# Mutating a minibinder against an Arthrobacter HPt domain-containing protein

Target: MTVTMLPLVCTATLHSLEESLDGEQALCRSFVCRYVDMWPQRFNRICDAVTTGQKDDAMDAALSLRSSSMMVGAARLGELATDLIRSLEGGCPGAAAKTLPALQLCGNQTAYHLKTSYVNAA

Starting binder: MVDFEEVEKIYAKYRPVLEKLWKNAGGDPDDILTLLGLILFKYFNNKENTKEFAKELVKLMGEVFGDEEAAERLLERIDDDDFEDFLDELEKR

Co-folded model of the target and the binder:
Amino acid sequence: MTVTMLPLVCTATLHSLEESLDGEQALCRSFVCRYVDMWPQRFNRICDAVTTGQKDDAMDAALSLRSSSMMVGAARLGELATDLIRSLEGGCPGAAAKTLPALQLCGNQTAYHLKTSYVNAA
Amino acid sequence: MVDFEEVEKIYAKYRPVLEKLWKNAGGDPDDILTLLGLILFKYFNNKENTKEFAKELVKLMGEVFGDEEAAERLLERIDDDDFEDFLDELEKR
Repeated sequence: MTVTMLPLVCTATLHSLEESLDGEQALCRSFVCRYVDMWPQRFNRICDAVTTGQKDDAMDAALSLRSSSMMVGAARLGELATDLIRSLEGGCPGAAAKTLPALQLCGNQTAYHLKTSYVNAA
Repeated sequence: MVDFEEVEKIYAKYRPVLEKLWKNAGGDPDDILTLLGLILFKYFNNKENTKEFAKELVKLMGEVFGDEEAAERLLERIDDDDFEDFLDELEKR
């Protein structure tokens, strides 16, 4: 399965998160809203660490993104974060940096989709 | 003074999601603190009580999961400006 075949957001995961929050949709929307609001800073942290060769900081930021993406159902962004992690582990200079434009585009699309389709849809 | 029985009741109610966040990301402070802030502010509608109970919940989770080092890192983050700003936003809503 390629990243382009994954949805931006897996709604089943969002519903699973709601259930784990005792069915409290407003609480879940607030949690997802903060995920959306944090995206620009998460991308900047990743971008800065990758472009300055700070591998450990880049790994921490990528793992954080992957974990948060899995929680809210951001399947495509989560898979791109996994690809970034693999590039960082492989020690291929430039491979990680080459993923940044696609990561930024996907994250921007994901944040917009979550904001319009889930956070504001109530 | 924080009522520990109430801390345990809140933990029990949200344990599955709190355990998932604690275990999957090595206790990713951003997600854990976001969830604690949202849950506790819903219960108390008060920034000071939210912070006090968040600290007690973090201590409880550190004991339950046997990871007091992660608990100490989270305790330091509760007093950070970022968390204070987040709680200020919740009070304005």

The site is mostly helical. Target Leu21, Leu27, Phe31 and Met71 form a hydrophobic surface, bordered by Glu24, Arg34, Arg42 and several serines. The 93-residue binder meets it mainly with helices 1 and 2 and the loop between them.

All structures and binding effects here are predictions from computer models, not measurements. Each mutant is compared with the parent sequence, the best design up to that point.

## L35M

What does methionine do at binder position 35, in helix 2?

Predicted binding is stronger, and this mutant becomes the parent sequence. Like leucine, Met35 touches target Leu21 and Phe31, so its longer, more flexible chain may simply fit them better. Binder Pro16 also gains contact with target Ser20.

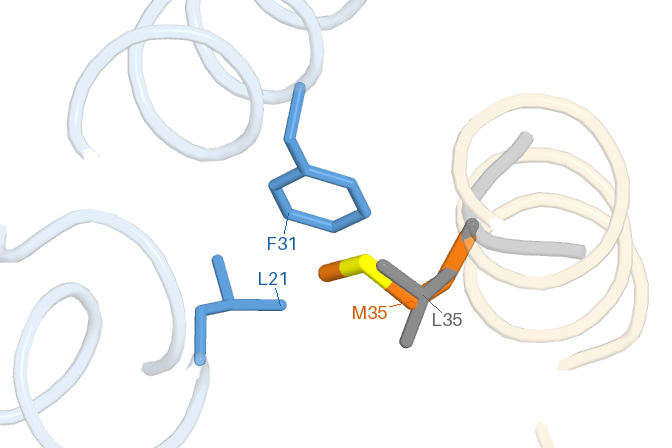
L35M beside target Leu21 and Phe31, with the old side chain gray, the new one orange and target residues blue. Only one of the repeated predictions is pictured each time, with dashes for its possible hydrogen bonds; the text follows the consensus of the predictions, so the two can differ.

## L38Y

How does tyrosine compare with binder Leu38?

Predicted binding is about the same, so leucine stays. Tyr38 keeps the contacts with target Ser30 and Phe31 and hydrogen-bonds to the Ser30 backbone. Binder Asp31 loses its salt bridge to target Arg42, possibly offsetting that gain.

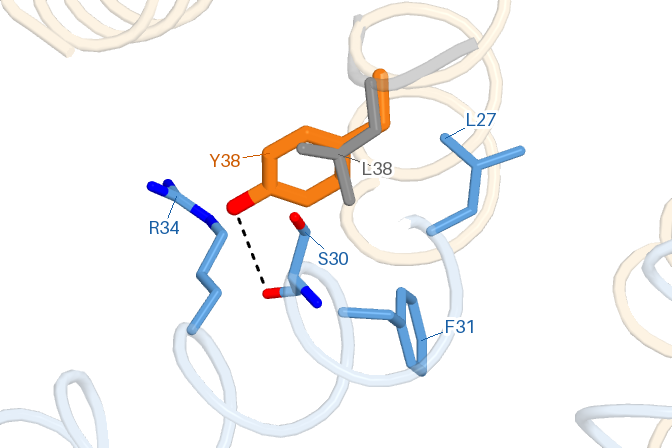
L38Y with target Leu27, Ser30, Phe31 and Arg34.

## K20Y and D31L

What happens when binder Lys20 becomes tyrosine and Asp31 becomes leucine?

The pair weakens predicted binding and is dropped. Tyr20 lies against target Met71, as lysine did. Leu31 still touches target Phe31 but cannot make aspartate's salt bridge to Arg42 or hydrogen bond to Ser68. A greasy group may suit those polar neighbors poorly, though either mutation could be responsible.

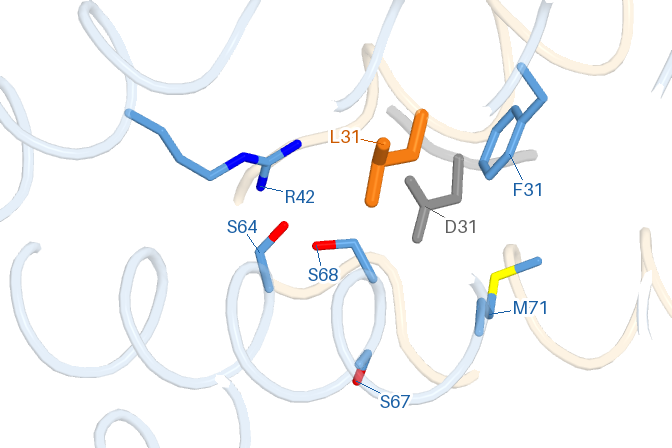
D31L with target Phe31, Arg42, Ser64, Ser67, Ser68 and Met71.

## D28A and E84D

What follows from shortening binder Asp28, in the loop, and Glu84, in helix 5?

Predicted binding hardly moves, and neither is kept. Ala28 gives up the hydrogen bond to target Ser64 and only grazes Ser67, suggesting that this bond is dispensable. Position 84 has no lasting target contact either way.

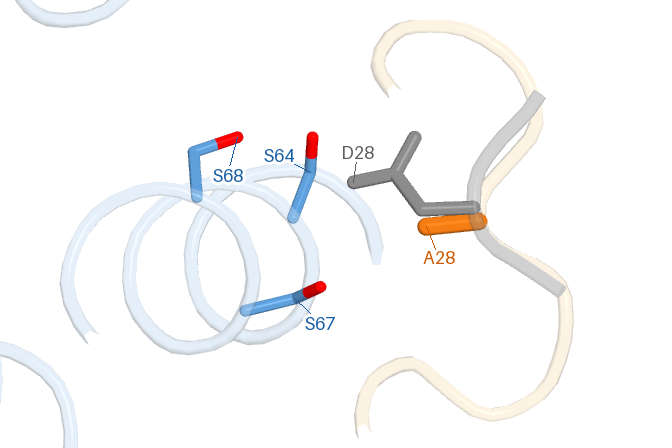
D28A with target Ser64, Ser67 and Ser68.

## A25F

How does phenylalanine fare at binder loop position 25?

It leaves predicted binding essentially unchanged and is not adopted. Alanine only brushes target Ser67, and the much larger ring finds no consistent partner.

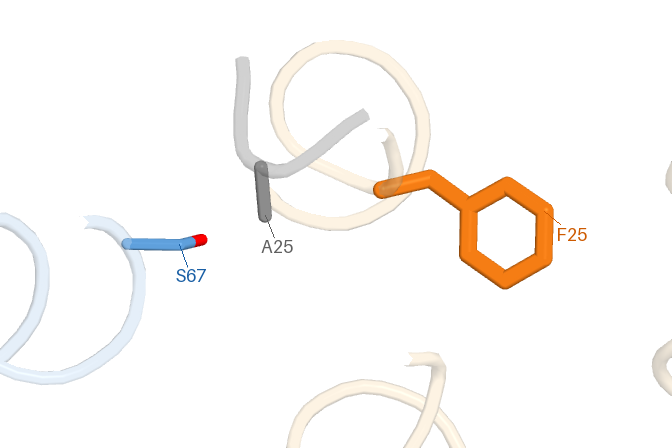
A25F with target Ser67.

## D28H

What does histidine do in place of binder Asp28?

Binding is predicted to be similar, so aspartate remains. His28 rests against target Ser64 without hydrogen-bonding to it, again suggesting that this bond matters little.

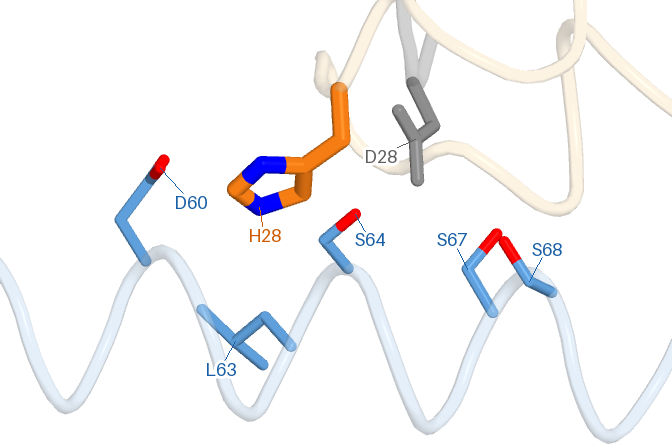
D28H with target Asp60, Leu63, Ser64, Ser67 and Ser68.

## V17Y and M35Y

What do tyrosines at binder positions 17 and 35 do together?

Predicted binding is weaker, and the parent sequence stands. Both rings reach target Leu17, and Tyr35 hydrogen-bonds to target Ser20. However, Tyr17 no longer touches target Leu21, and binder Tyr14 loses both that contact and its hydrogen bond to target Glu24. The added bulk may displace helix 1, but the two effects cannot be separated.

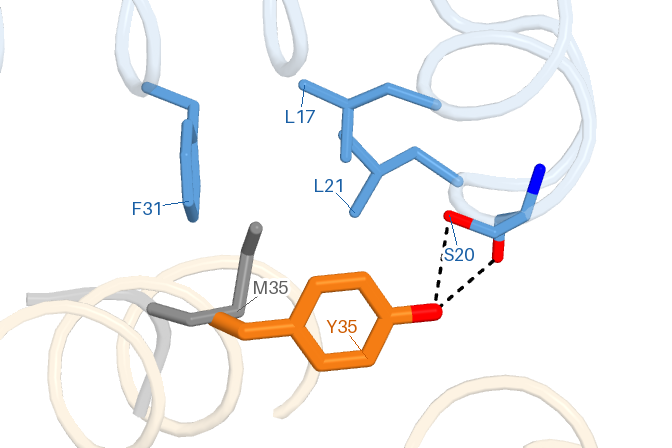
M35Y with target Leu17, Ser20, Leu21 and Phe31.

## F86S

What if serine replaces binder Phe86, in helix 5?

There is no clear change in predicted binding, and phenylalanine stays. The ring lies along target Arg34, which serine scarcely reaches, so this contact appears to contribute little.

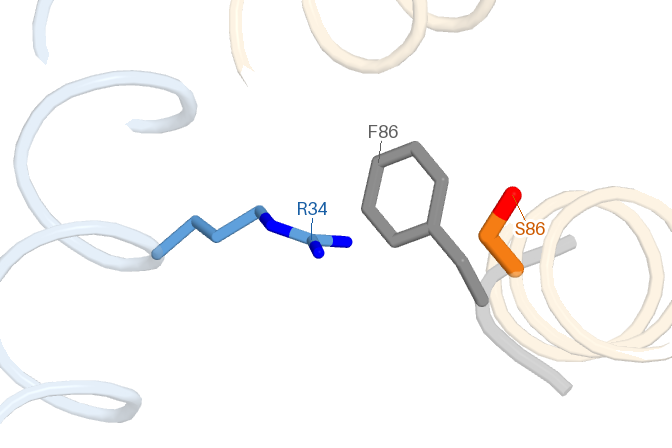
F86S with target Arg34.

## G26K

How does lysine compare with binder Gly26?

Predicted binding holds level, and the mutation is set aside. Neither residue engages the target consistently from this loop position, so the new charge has no evident partner.

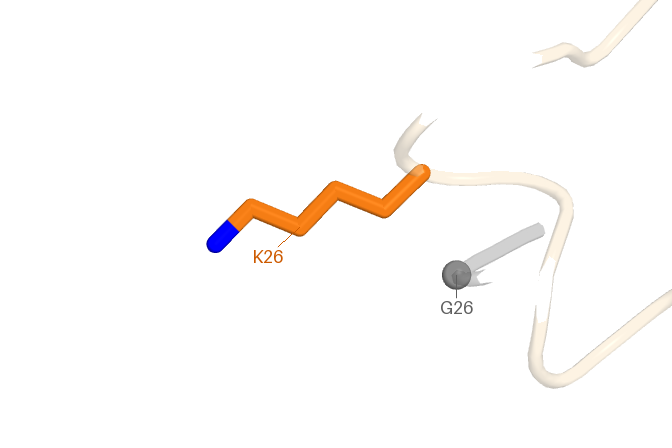
G26K, with no target residue close enough to draw.

## V17I and F86L

What comes of isoleucine at binder position 17 with leucine at 86?

This mutant has weaker predicted binding and is discarded. Leu86 preserves the contact with target Arg34, while Ile17 trades target Leu21 for Leu17. Since serine is tolerated at 86, the larger residue at 17 is the likelier cause, though it is not tested alone.

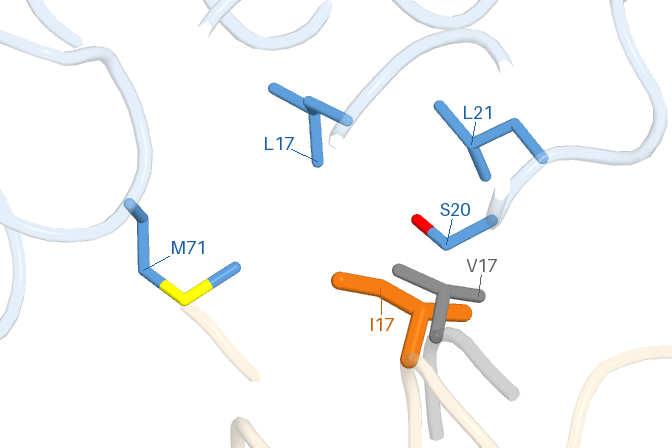
V17I with target Leu17, Ser20, Leu21 and Met71.

## D31S and K42Q

What happens when binder Asp31 becomes serine and Lys42 becomes glutamine?

Together they strengthen predicted binding, and both enter the parent sequence. Ser31 still touches target Phe31 but loses aspartate's bonds to Arg42 and Ser68. Gln42 replaces a salt bridge to target Glu24 with a hydrogen bond and loses contact with Leu27.

These losses do not explain the gain. Neutral polar groups may cost less to bury than charges, but neither mutation can be credited alone.

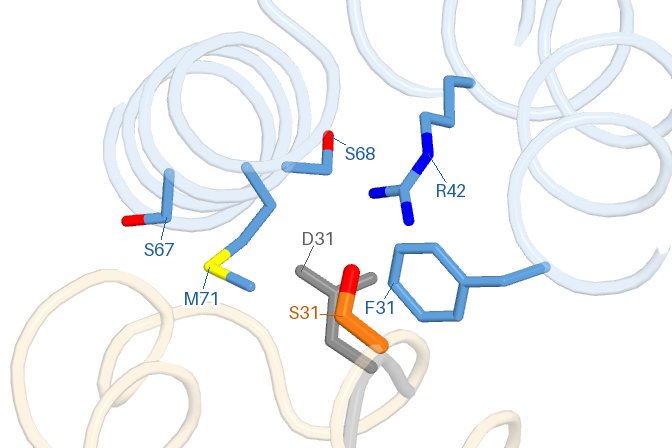
D31S with target Phe31, Arg42, Ser67, Ser68 and Met71.

## K59R and L87V

What do arginine at binder position 59 and valine at 87 contribute?

They make no appreciable difference to predicted binding and are not kept. These positions, in helices 3 and 5, make no sustained contact with the target before or after.

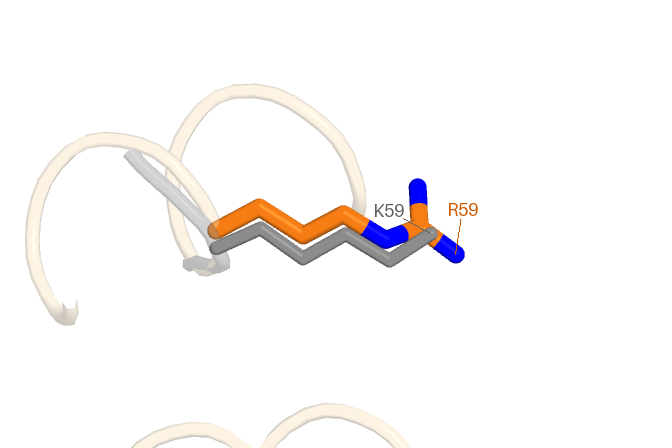
K59R, with no target residue near enough to show.

## D28P

How does proline fare at binder position 28?

Predicted binding weakens, so aspartate is retained. In the current parent sequence, Asp28 forms a salt bridge with target Arg42 and touches Ser64. Pro28 instead meets target Asp60 and Leu63, while binder Ser31 loses contact with target Phe31.

Alanine and histidine are tolerated in the earlier parent sequence, so proline's rigid backbone may be reshaping the loop. The lost salt bridge could also matter, although binder Asp30 now pairs with target Arg42.

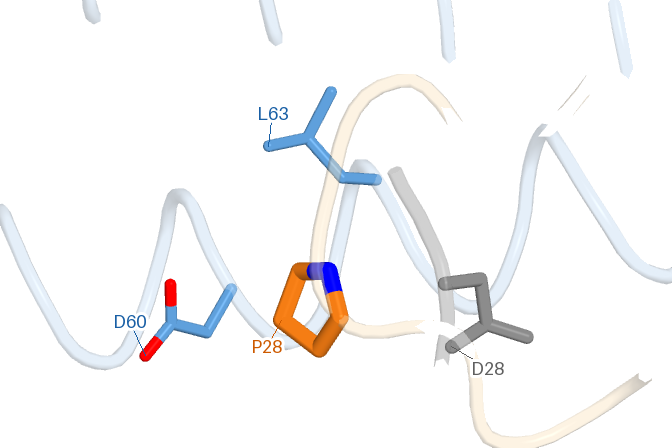
D28P with target Asp60 and Leu63, the old binder overlaid on the new pose.

## G27H

What does histidine do in place of binder Gly27?

Predicted binding is comparable, and glycine stays. His27 preserves the loop's backbone hydrogen bond to target Ser64 and adds contact with Leu63. Binder Lys20 loses a hydrogen bond to target Ser16, perhaps canceling any benefit.

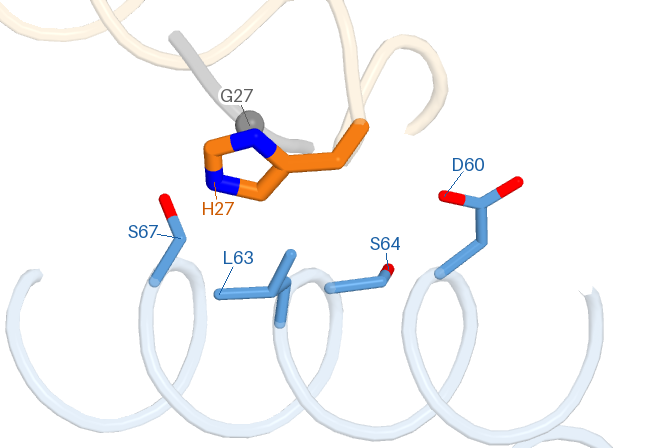
G27H with target Asp60, Leu63, Ser64 and Ser67.

## D82P

What follows when proline replaces binder Asp82, in helix 5?

The parent sequence stands, with predicted binding much the same. Aspartate only skims target Arg34 and Gln41, and proline skims Arg34 alone, so little seems to be at stake.

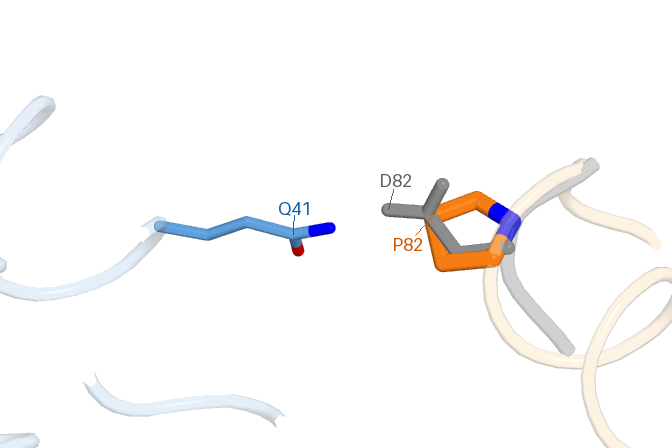
D82P with target Gln41.

## V17A

How does alanine compare with binder Val17?

Predicted binding is effectively unchanged, and valine remains. Ala17 keeps the backbone-to-backbone hydrogen bond with target Ser20 and the contacts with Ser20 and Leu21. A small side chain seems sufficient here.

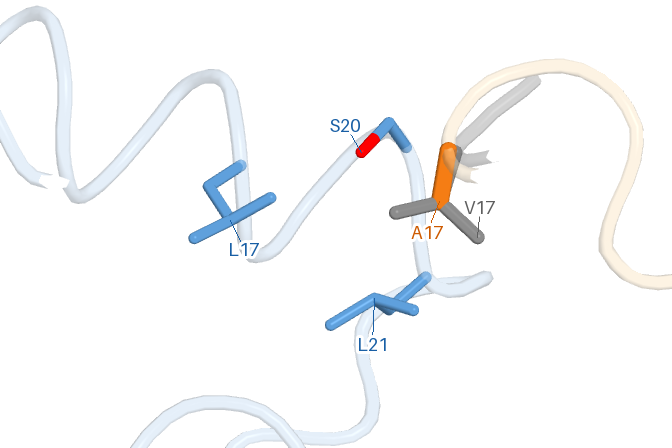
V17A with target Leu17, Ser20 and Leu21.

## The resulting design

The best design carries L35M, D31S and K42Q. Its predicted binding is far stronger than the starting binder's, and its interface is modeled with confidence.

Final binder: MVDFEEVEKIYAKYRPVLEKLWKNAGGDPDSILTMLGLILFQYFNNKENTKEFAKELVKLMGEVFGDEEAAERLLERIDDDDFEDFLDELEKR

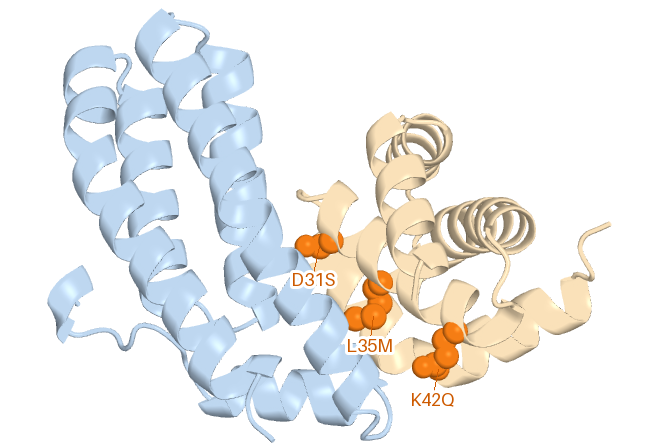
The final complex, with the target pale blue, the binder pale orange and side chains that differ from the start as orange spheres.

## What this target wants

The predictions favor hydrophobic coverage of target Leu21, Phe31 and Met71, supplied by binder Tyr14, Val17, Leu21, Met35 and Leu38. Methionine is preferred to leucine at binder position 35, while 38 accepts leucine or tyrosine. Position 17 appears best kept small, as valine or alanine.

Around this core, the models favor neutral polar binder residues at 31 and 42, tested as a pair, with binder Tyr14 and Gln42 hydrogen-bonding to target Glu24. The binder's loop meets target Ser64 and Arg42 and tolerates several substitutions, while those tried in helices 3 and 5 offer no predicted gain.

The predictions argue against proline at binder position 28. Larger residues at 17, tyrosine at 20 or 35, and leucine at 31 also warrant caution, although each weakens predicted binding only as part of a pair.